An arginine flanked by two lysines marks one side of a site on glucosamine-6-phosphate deaminase, the target for a helical minibinder of 77 residues. Every structure and binding outcome described here comes from a model, not from a measurement.

Target sequence: MAEKKFFNDIEITVADDYPEMCRIASEIILKSIEGSKETNLLVPTGTTPKGIYKILSGKDVFENVRFFNFDEYCTEGGLLPEDDPRSYKYYMKKHIFDNIDCLESYFPSEKNISEEGAYDRLIAEKGGIDICLVACGEDGHIFGFNFPGSSFDSVTRKVKMDEDTLRVNKKLTGMDVPEYAVTTGISTGMKSRKIVFIVSGKRKAEILKKIVYSDISEEIPASVLRKHKNCVWIVDKGAASEL

Starting binder: MRKLTEDEKYKAAVILDSIDDVFVGFDVAPIIARLKENGFDMDGVEDVDDVADLADNLSDEQRDAFYEVLLELVEED

In silico complex, binder last:
Amino acid sequence: MAEKKFFNDIEITVADDYPEMCRIASEIILKSIEGSKETNLLVPTGTTPKGIYKILSGKDVFENVRFFNFDEYCTEGGLLPEDDPRSYKYYMKKHIFDNIDCLESYFPSEKNISEEGAYDRLIAEKGGIDICLVACGEDGHIFGFNFPGSSFDSVTRKVKMDEDTLRVNKKLTGMDVPEYAVTTGISTGMKSRKIVFIVSGKRKAEILKKIVYSDISEEIPASVLRKHKNCVWIVDKGAASEL
Amino acid sequence: MRKLTEDEKYKAAVILDSIDDVFVGFDVAPIIARLKENGFDMDGVEDVDDVADLADNLSDEQRDAFYEVLLELVEED
């Protein structure tokens, strides 16, 4: 049974397990859609949101929902195409977009390679983000490839992956990882009217503790969430184990 | 198996998180094979979610051994 608890004056919902965390997050998203004519969602890839996408898949409630995605890999030849299994477009089609009918879906575009903030302007033109669903990395990165040291004022831009990360990922996957990505910035996500922040598993416990208790710092990018006036924190017991 | 330093645990956790974030089609077979060689029960582990679930349910000692395997995989040529 999920419980609402306070840690450092932050109300955090602690679910019993990952499936309950996903159910709670899905209910918040679905209720927001139900109560609005049009809804703009900013949504992540990764393993943490998969259970949410499983719950949302097949529902016939998204006809007035726009989906905006955080990021996509790019090479010298541009953004990865949707049929490349390395792409985030491929991920999102597989886990949700092929399974629903939505009003529109967006990724950062080729324009964002040369023009910083173009995606942010598109988002603003469409009415801004109503709900951002977001997880974080174990290093505290958030809203895409906004790793430690990233500016809280960052907008959508092209970022370079560091060479050690590329070497590690190639060794582990057997595949070449693209050298760049176009990613939303921290300010892009922070402009959302509501943020649903999800954290699952014991391996996230230490970073969640830092996000909650350390000083707000660009060295812990997700610590910026404590400045947001409408952030819903949903974690499971594994992630909360060090709070 | 040796006890990992906090820095080594952090590096291993970041590696696993990178796997989670990087590819829909990520092939965990090399990781599964190496974990089997190191005595882990990998029955029913087929994708990155399963590997992450395994890590979350290990004892602290088993998790250190798991993380050591990841660090060794990354450091091999």
């Amino acid at each position: 049974m999920a419980e609402k608890k306070f840690f450092n004056d932050i109300e955090i919902t602690v679910a019993d397990d990952y499936p309950e965390m996903c159910r709670i997050a899905s209910e918040i998203i679905l209720k927001s859609i139900e109560g609005s004519k049009e809804t703009n969602l900013l949504v992540p890839t990764g393993t943490t949101p998969k259970g949410i996408y499983k719950i949302l898949s097949g529902k016939d409630v998204f006809e007035n929902v726009r989906f905006f995605n955080f990021d996509e890999y790019c090479t010298e030849g541009g953004l990865l195409p949707e049929d490349d299994p390395r792409s985030y477009k491929y991920y999102m089609k597989k886990h949700i977009f092929d399974n629903i009918d939505c009003l529109e879906s967006y990724f950062p575009s080729e324009k964002n390679i040369s023009e910083e903030g173009a995606y942010d302007r598109l988002i603003a033109e469409k009415g801004g983000i109503d709900i951002c669903l977001v997880a974080c990395g174990e290093d505290g990165h958030i809203f895409g490839f906004n790793f430690p040291g990233s500016s809280f004022d960052s907008v959508t831009r092209k970022v370079k992956m560091d060479e050690d990360t590329l070497r590690v990922n190639k060794k582990l996957t057997g595949m070449d990882v693209p050298e760049y990505a176009v990613t939303t910035g921290i300010s892009t996500g922070m402009k959302s009217r509501k943020i649903v922040f999800i954290v699952s598993g014991k391996r996230k416990a230490e970073i969640l503790k830092k996000i909650v208790y350390s000083d707000i710092s660009e060295e812990i990018p997700a610590s910026v969430l404590r400045k947001h006036k409408n952030c819903v924190w949903i974690v499971d017991k594994g992630a909360a184990s060090e709070l | 198996m040796r006890k990992l330093t906090e820095d080594e645990k952090y590096k291993a956790a970041v590696i696993l998180d990178s796997i989670d974030d990087v590819f829909v089609g990520f092939d965990v077979a090399p990781i599964i094979a190496r974990l089997k060689e190191n005595g882990f029960d990998m029955d029913g582990v087929e994708d990155v979610d399963d590997v992450a679930d395994l890590a979350d349910n290990l004892s602290d000692e088993q998790r250190d051994a798991f993380y050591e395997v990841l660090l060794e995989l990354v450091e091999e040529d």

Each variant is compared with the parent sequence, the best design so far, and every replacement is in the binder. The first variant has proline in place of Ala13 and asparagine in place of Asp21, both in helix 1. The starting binder cannot be placed reliably on the target, so its residues have no known partners. Were it to take on these replacements, the predicted result would be a loss of binding. Its placement stays uncertain, but proline lacks a backbone NH and may disturb the helix.

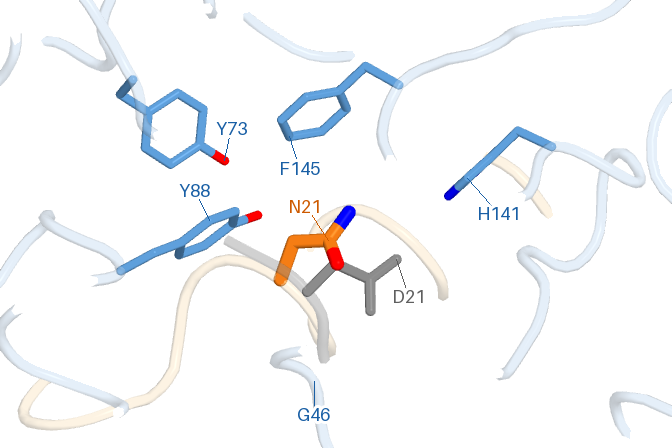
Asparagine (orange) in place of Asp21 (gray), with target residues in blue, including Tyr73, Tyr88 and His141. Here and below, any dashes link polar atoms that lie close in one sampled model; the text counts only contacts that most of the models share.

The second variant has glycine in place of Asp17 in helix 1 and histidine in place of Glu76 in the tail. The computed binding outlook is neutral. Gly17 brushes target Glu138 and the backbone of His76 hydrogen-bonds to target Lys171, with no evident benefit.

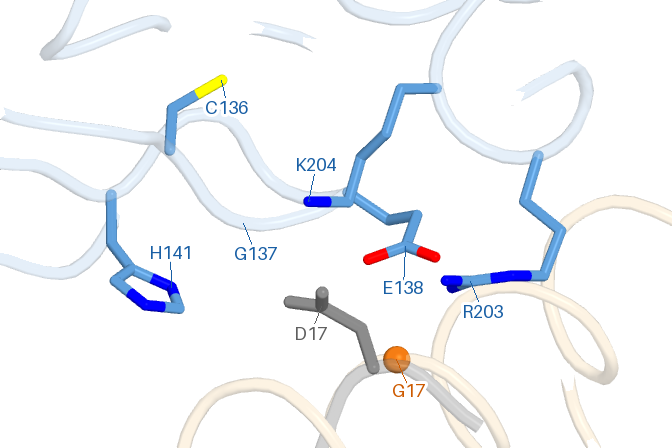
Glycine in place of Asp17, with target Glu138, His141 and Lys204.

Next come aspartate in place of Glu6 and lysine in place of Ala13, both in helix 1, with asparagine in place of the terminal Asp77. Carrying these, the binder is predicted to be essentially unchanged in binding. No dependable contacts emerge, although position 13 appears to tolerate a long, helix-compatible side chain.

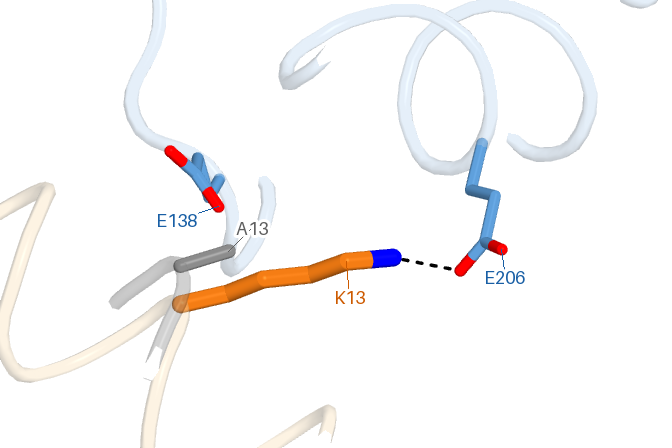
Lysine in place of Ala13, with target Glu138 and Glu206.

Phenylalanine in place of Tyr67 removes a hydroxyl from helix 4, and valine in place of Asp77 removes a charge from the tail. With both present, modelled binding is weaker than for the parent sequence. The complex is too uncertain to show why.

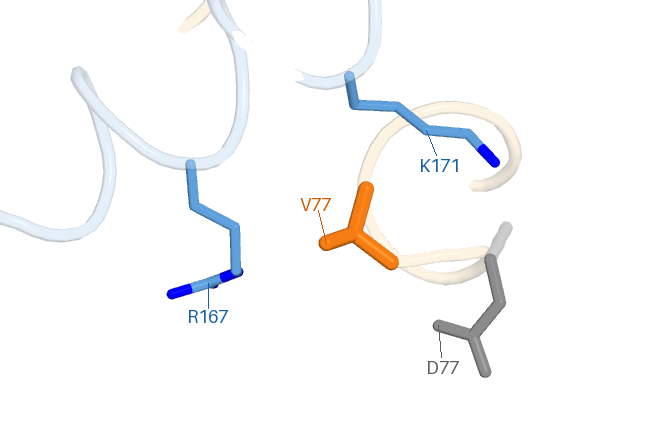
Valine in place of Asp77, with target Arg167 and Lys171.

Another variant combines leucine in place of Ile15, in helix 1, with methionine in place of Asp77. The computed outcome is a destabilized complex, again without a trustworthy arrangement. Both variants with a hydrophobic last residue have lost ground, though each carries a second replacement.

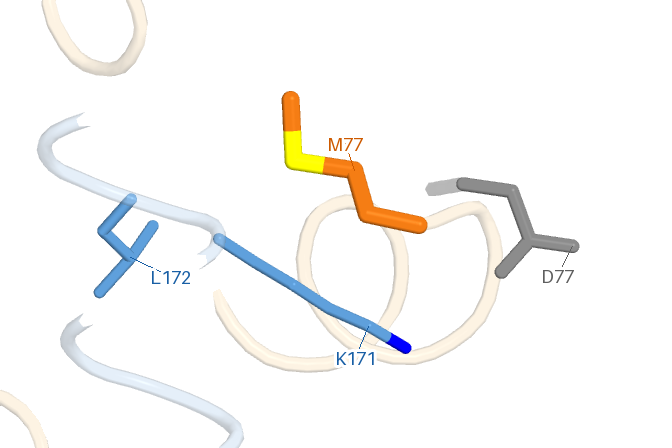
Methionine in place of Asp77, with target Lys171 and Leu172.

Tyrosine in place of Phe23, in the loop after helix 1, is paired with glutamate in place of Asp77. These leave the design, by prediction, an about equally good binder. Ring and charge are both conserved, and the placement remains unresolved.

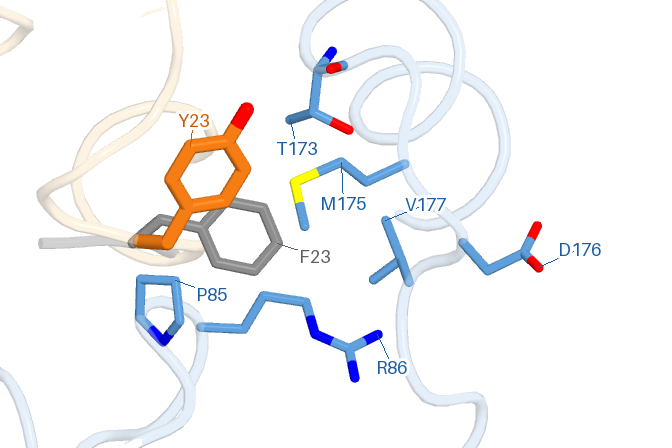
Tyrosine in place of Phe23, with target Pro85, Arg86 and Val177.

The seventh variant has methionine in place of Phe23, threonine in place of Ala52 in helix 3, and leucine in place of Glu76. Were the binder to adopt all three, no real change in binding would be expected. There are still no firm contacts to interpret.

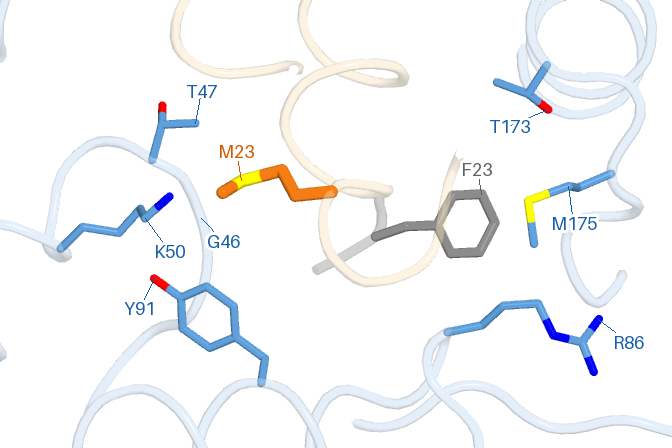
Methionine in place of Phe23, with target Arg86, Tyr91 and Met175.

Proline in place of Asp17 comes with two loop replacements, methionine in place of Val22 and methionine in place of Phe26. The predicted outlook for binding is negative. No reliable interface forms, and a proline within helix 1 is again a plausible cause.

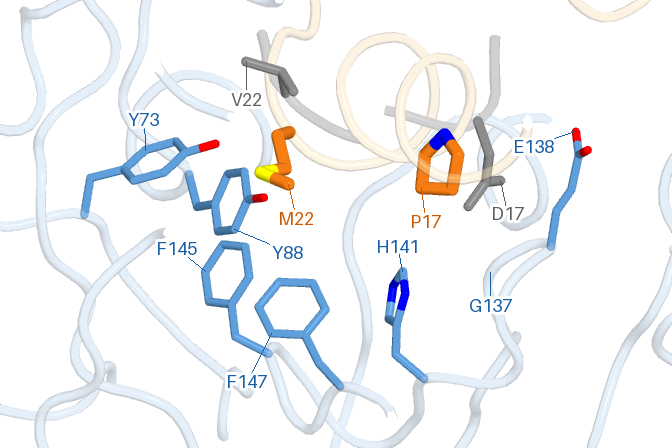
Proline in place of Asp17 and methionine in place of Val22, with target Tyr88, Glu138 and Phe145.

The ninth variant has serine in place of Asp20 at the end of helix 1, valine in place of Ala52, and asparagine in place of Glu75 in helix 4. Carrying these, the binder is improved in predicted binding, and it becomes the parent sequence. It now has a defined position. Ser20 forms a backbone-to-backbone hydrogen bond with target Thr47 and another hydrogen bond with target Arg203, whereas Val52 only grazes that arginine and Asn75 only grazes target Lys171. A small polar residue may fit between the threonine and the arginine, although its contribution is not isolated.

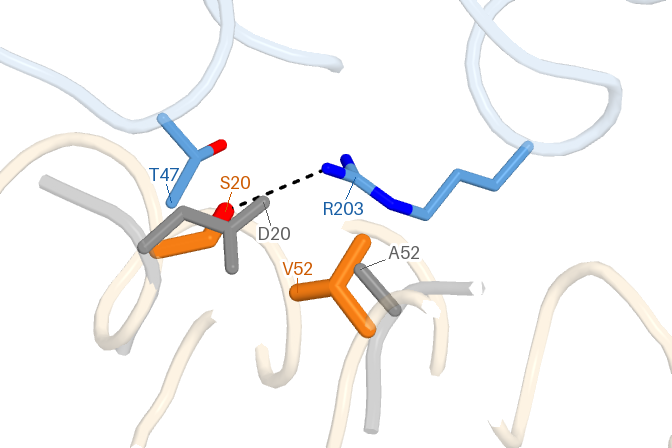
Serine in place of Asp20 and valine in place of Ala52, with target Thr47 and Arg203.

Glutamate in place of Asp17 is now combined with isoleucine in place of Asp21. Asp17 lies against target Gly137 and Glu138, hydrogen-bonds to the latter's backbone and forms a salt bridge with target Lys204. Asp21 lightly touches the target around Gly46 and Tyr88. With these replacements, computed binding is weaker than for the parent sequence. Glu17 pairs with target Arg203 instead, Ile21 rests on target Gly46, and Ser20 loses its backbone bond to target Thr47. The longer acid or the branched neighbor may displace the end of the helix.

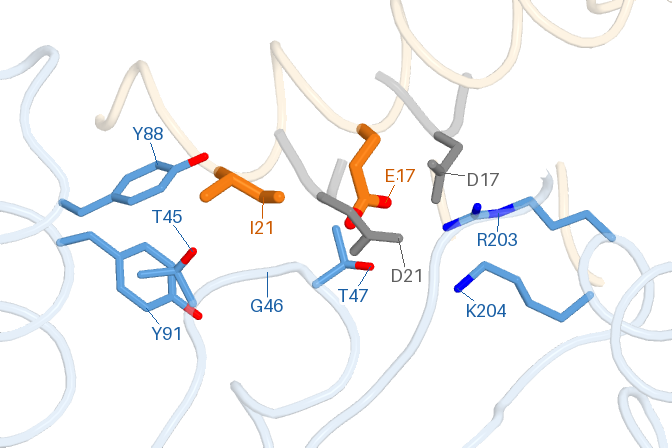
Glutamate in place of Asp17 and isoleucine in place of Asp21, with target Gly46, Thr47 and Arg203.

The following variant has lysine in place of Val22, alanine in place of Pro30 in helix 2, and glutamate in place of Val52. Val22 contacts target Phe145 and hydrogen-bonds through its backbone to target Tyr73 and Tyr88. Pro30 leans on target Leu172 and Thr173, and Val52 skims target Arg203. The modelled outcome is a less stable complex, with no dependable placement. A long, charged side chain may be hard to accommodate among the aromatic rings near position 22.

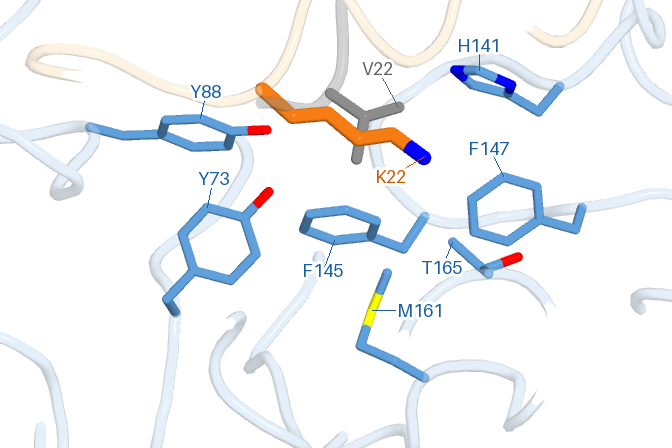
Lysine in place of Val22, superposed among target Tyr73, Tyr88 and Phe145.

Serine in place of Asp60 and isoleucine in place of Asn75 alter helix 4, where the old residues make glancing contact with target Lys202 and Lys171, respectively. They leave the design a weaker binder in the prediction, and its position becomes uncertain. Such light contacts explain little, though removing an acid near a lysine may contribute.

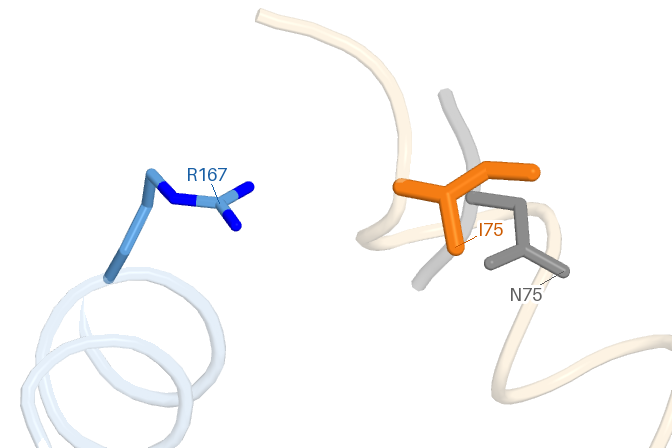
Isoleucine in place of Asn75, with target Arg167.

Methionine in place of Leu16, a helix 1 residue resting on target Arg203, accompanies glycine in place of Val22, the loop residue beside the target's aromatic rings. Were the binder to accept both, the predicted result would be a large improvement in binding, so this variant becomes the parent sequence. Met16 reaches target Glu138 as well as Arg203, while Gly22 makes no lasting contact. Asp17 gives up target Lys204, but gains contact with target His141 and a hydrogen bond to the backbone of target Asp139. Flexible methionine may fit along the stems of the charged side chains, and glycine may let the loop relax, consistent with the poorer showing of methionine and lysine at position 22.

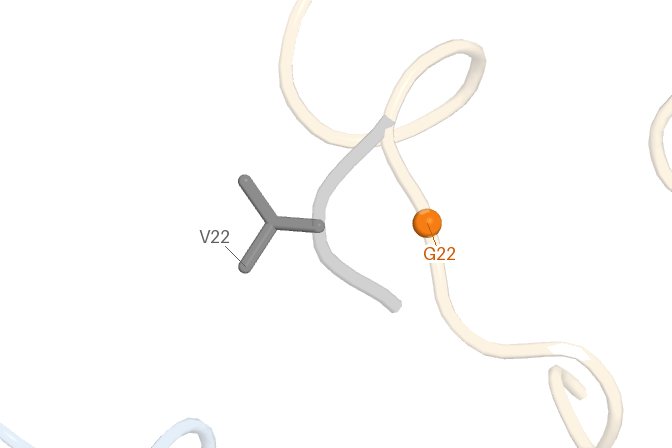
Glycine in place of Val22, superposed, with no target residue near enough to draw.

The fourteenth variant has leucine in place of Asp56 in helix 3 and lysine in place of Leu73 in helix 4. Asp56 lies on target Gly201 and engages target Arg203 through both a salt bridge and a hydrogen bond to its backbone. Leu73 meets target Leu172. The computed binding outlook is strongly negative, and the binder loses its defined position. Leucine cannot supply the polar bonds and lysine is a poor partner for a hydrophobic surface, so either could be responsible.

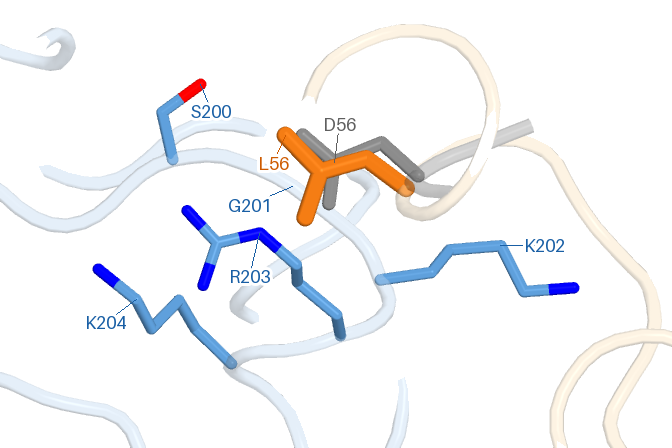
Leucine in place of Asp56, superposed beside target Gly201, Lys202 and Arg203.

Leucine in place of Phe23 is tried with glutamate in place of Asp77. Phe23 sits against target Tyr73, Arg86 and Val177, and Asp77 just reaches target Lys171. Carrying this pair, the binder is greatly improved in predicted binding and becomes the parent sequence. Leu23 keeps the old partners, adds target Asn169 and Pro178, and hydrogen-bonds through its backbone to target Tyr73. Elsewhere, Asp17 gains a hydrogen bond to target His141 and Ser20 another to target Thr47. Since Glu77 remains peripheral, a snugger fit of the compact, branched leucine is the likelier explanation. Tyrosine and methionine were tried at position 23 only before the binder had settled, so they offer no direct comparison.

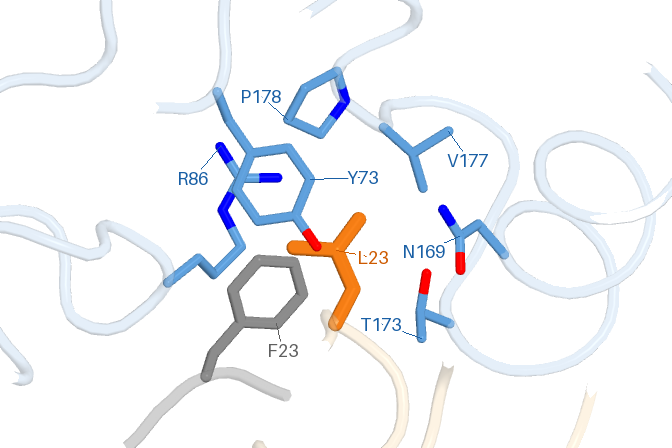
Leucine in place of Phe23, superposed among target Tyr73, Arg86, Asn169 and Val177.

The sixteenth variant has arginine in place of Lys11 in helix 1, glutamine in place of Phe26, and glutamate in place of Arg63 in helix 4. Lys11 touches target Asp164, Phe26 covers target Pro85 and Arg86, and Arg63 lies along target Lys202 and Arg203 despite their like charge. With these replacements, modelled binding is far weaker than for the parent sequence. Arg11 and Glu63 form salt bridges with target Asp164 and Lys202, respectively, and Gln26 hydrogen-bonds to target Asn169. However, the ring's packing is gone, Val14 leaves target Asp164 and Thr165, and Asp17 loses its hydrogen bond to target His141. The new charge pairs apparently cannot make up for the disturbed fit.

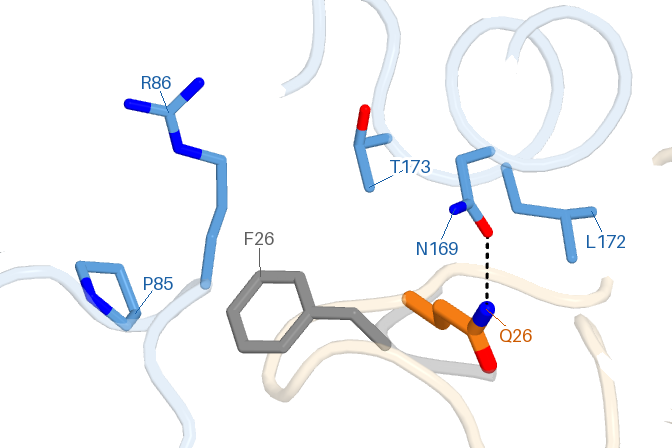
Glutamine in place of Phe26, with target Pro85, Arg86 and Asn169.

The best design overall is the fifteenth variant, which carries Met16, Ser20, Gly22, Leu23, Val52, Asn75 and Glu77. Its predicted binding far exceeds that of the starting binder, and its interface is modelled with confidence.

Final binder: MRKLTEDEKYKAAVIMDSISDGLVGFDVAPIIARLKENGFDMDGVEDVDDVVDLADNLSDEQRDAFYEVLLELVNEE

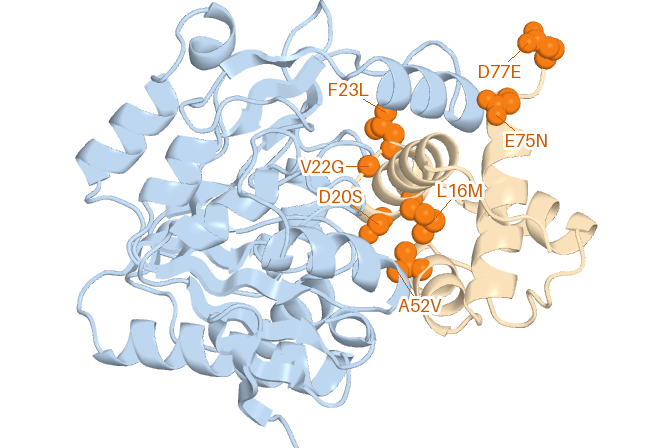
The final complex, with the target pale blue, the binder pale orange and side chains that differ from the start as orange spheres.

For this target, the predictions favor an intact helix 1 with methionine at 16 against target Glu138 and Arg203, aspartate at 17 bonding to target His141 and the nearby backbone, and serine at 20 between target Thr47 and Arg203. In the following loop they favor glycine at 22, leucine at 23 among target Tyr73, Arg86 and Val177, and an aromatic ring at 26 over target Pro85. Aspartates at 56 and 60 complement target Arg203 and Lys202, while hydrophobic residues at 15, 24, 73 and 74 cover target Val168 and Leu172.

Because the replacements came in groups, these preferences are inferences. With that caution, the predictions argue against proline within helix 1, long side chains at 22, removal of the acids at 21, 56 and 60, and trading established packing for extra salt bridges.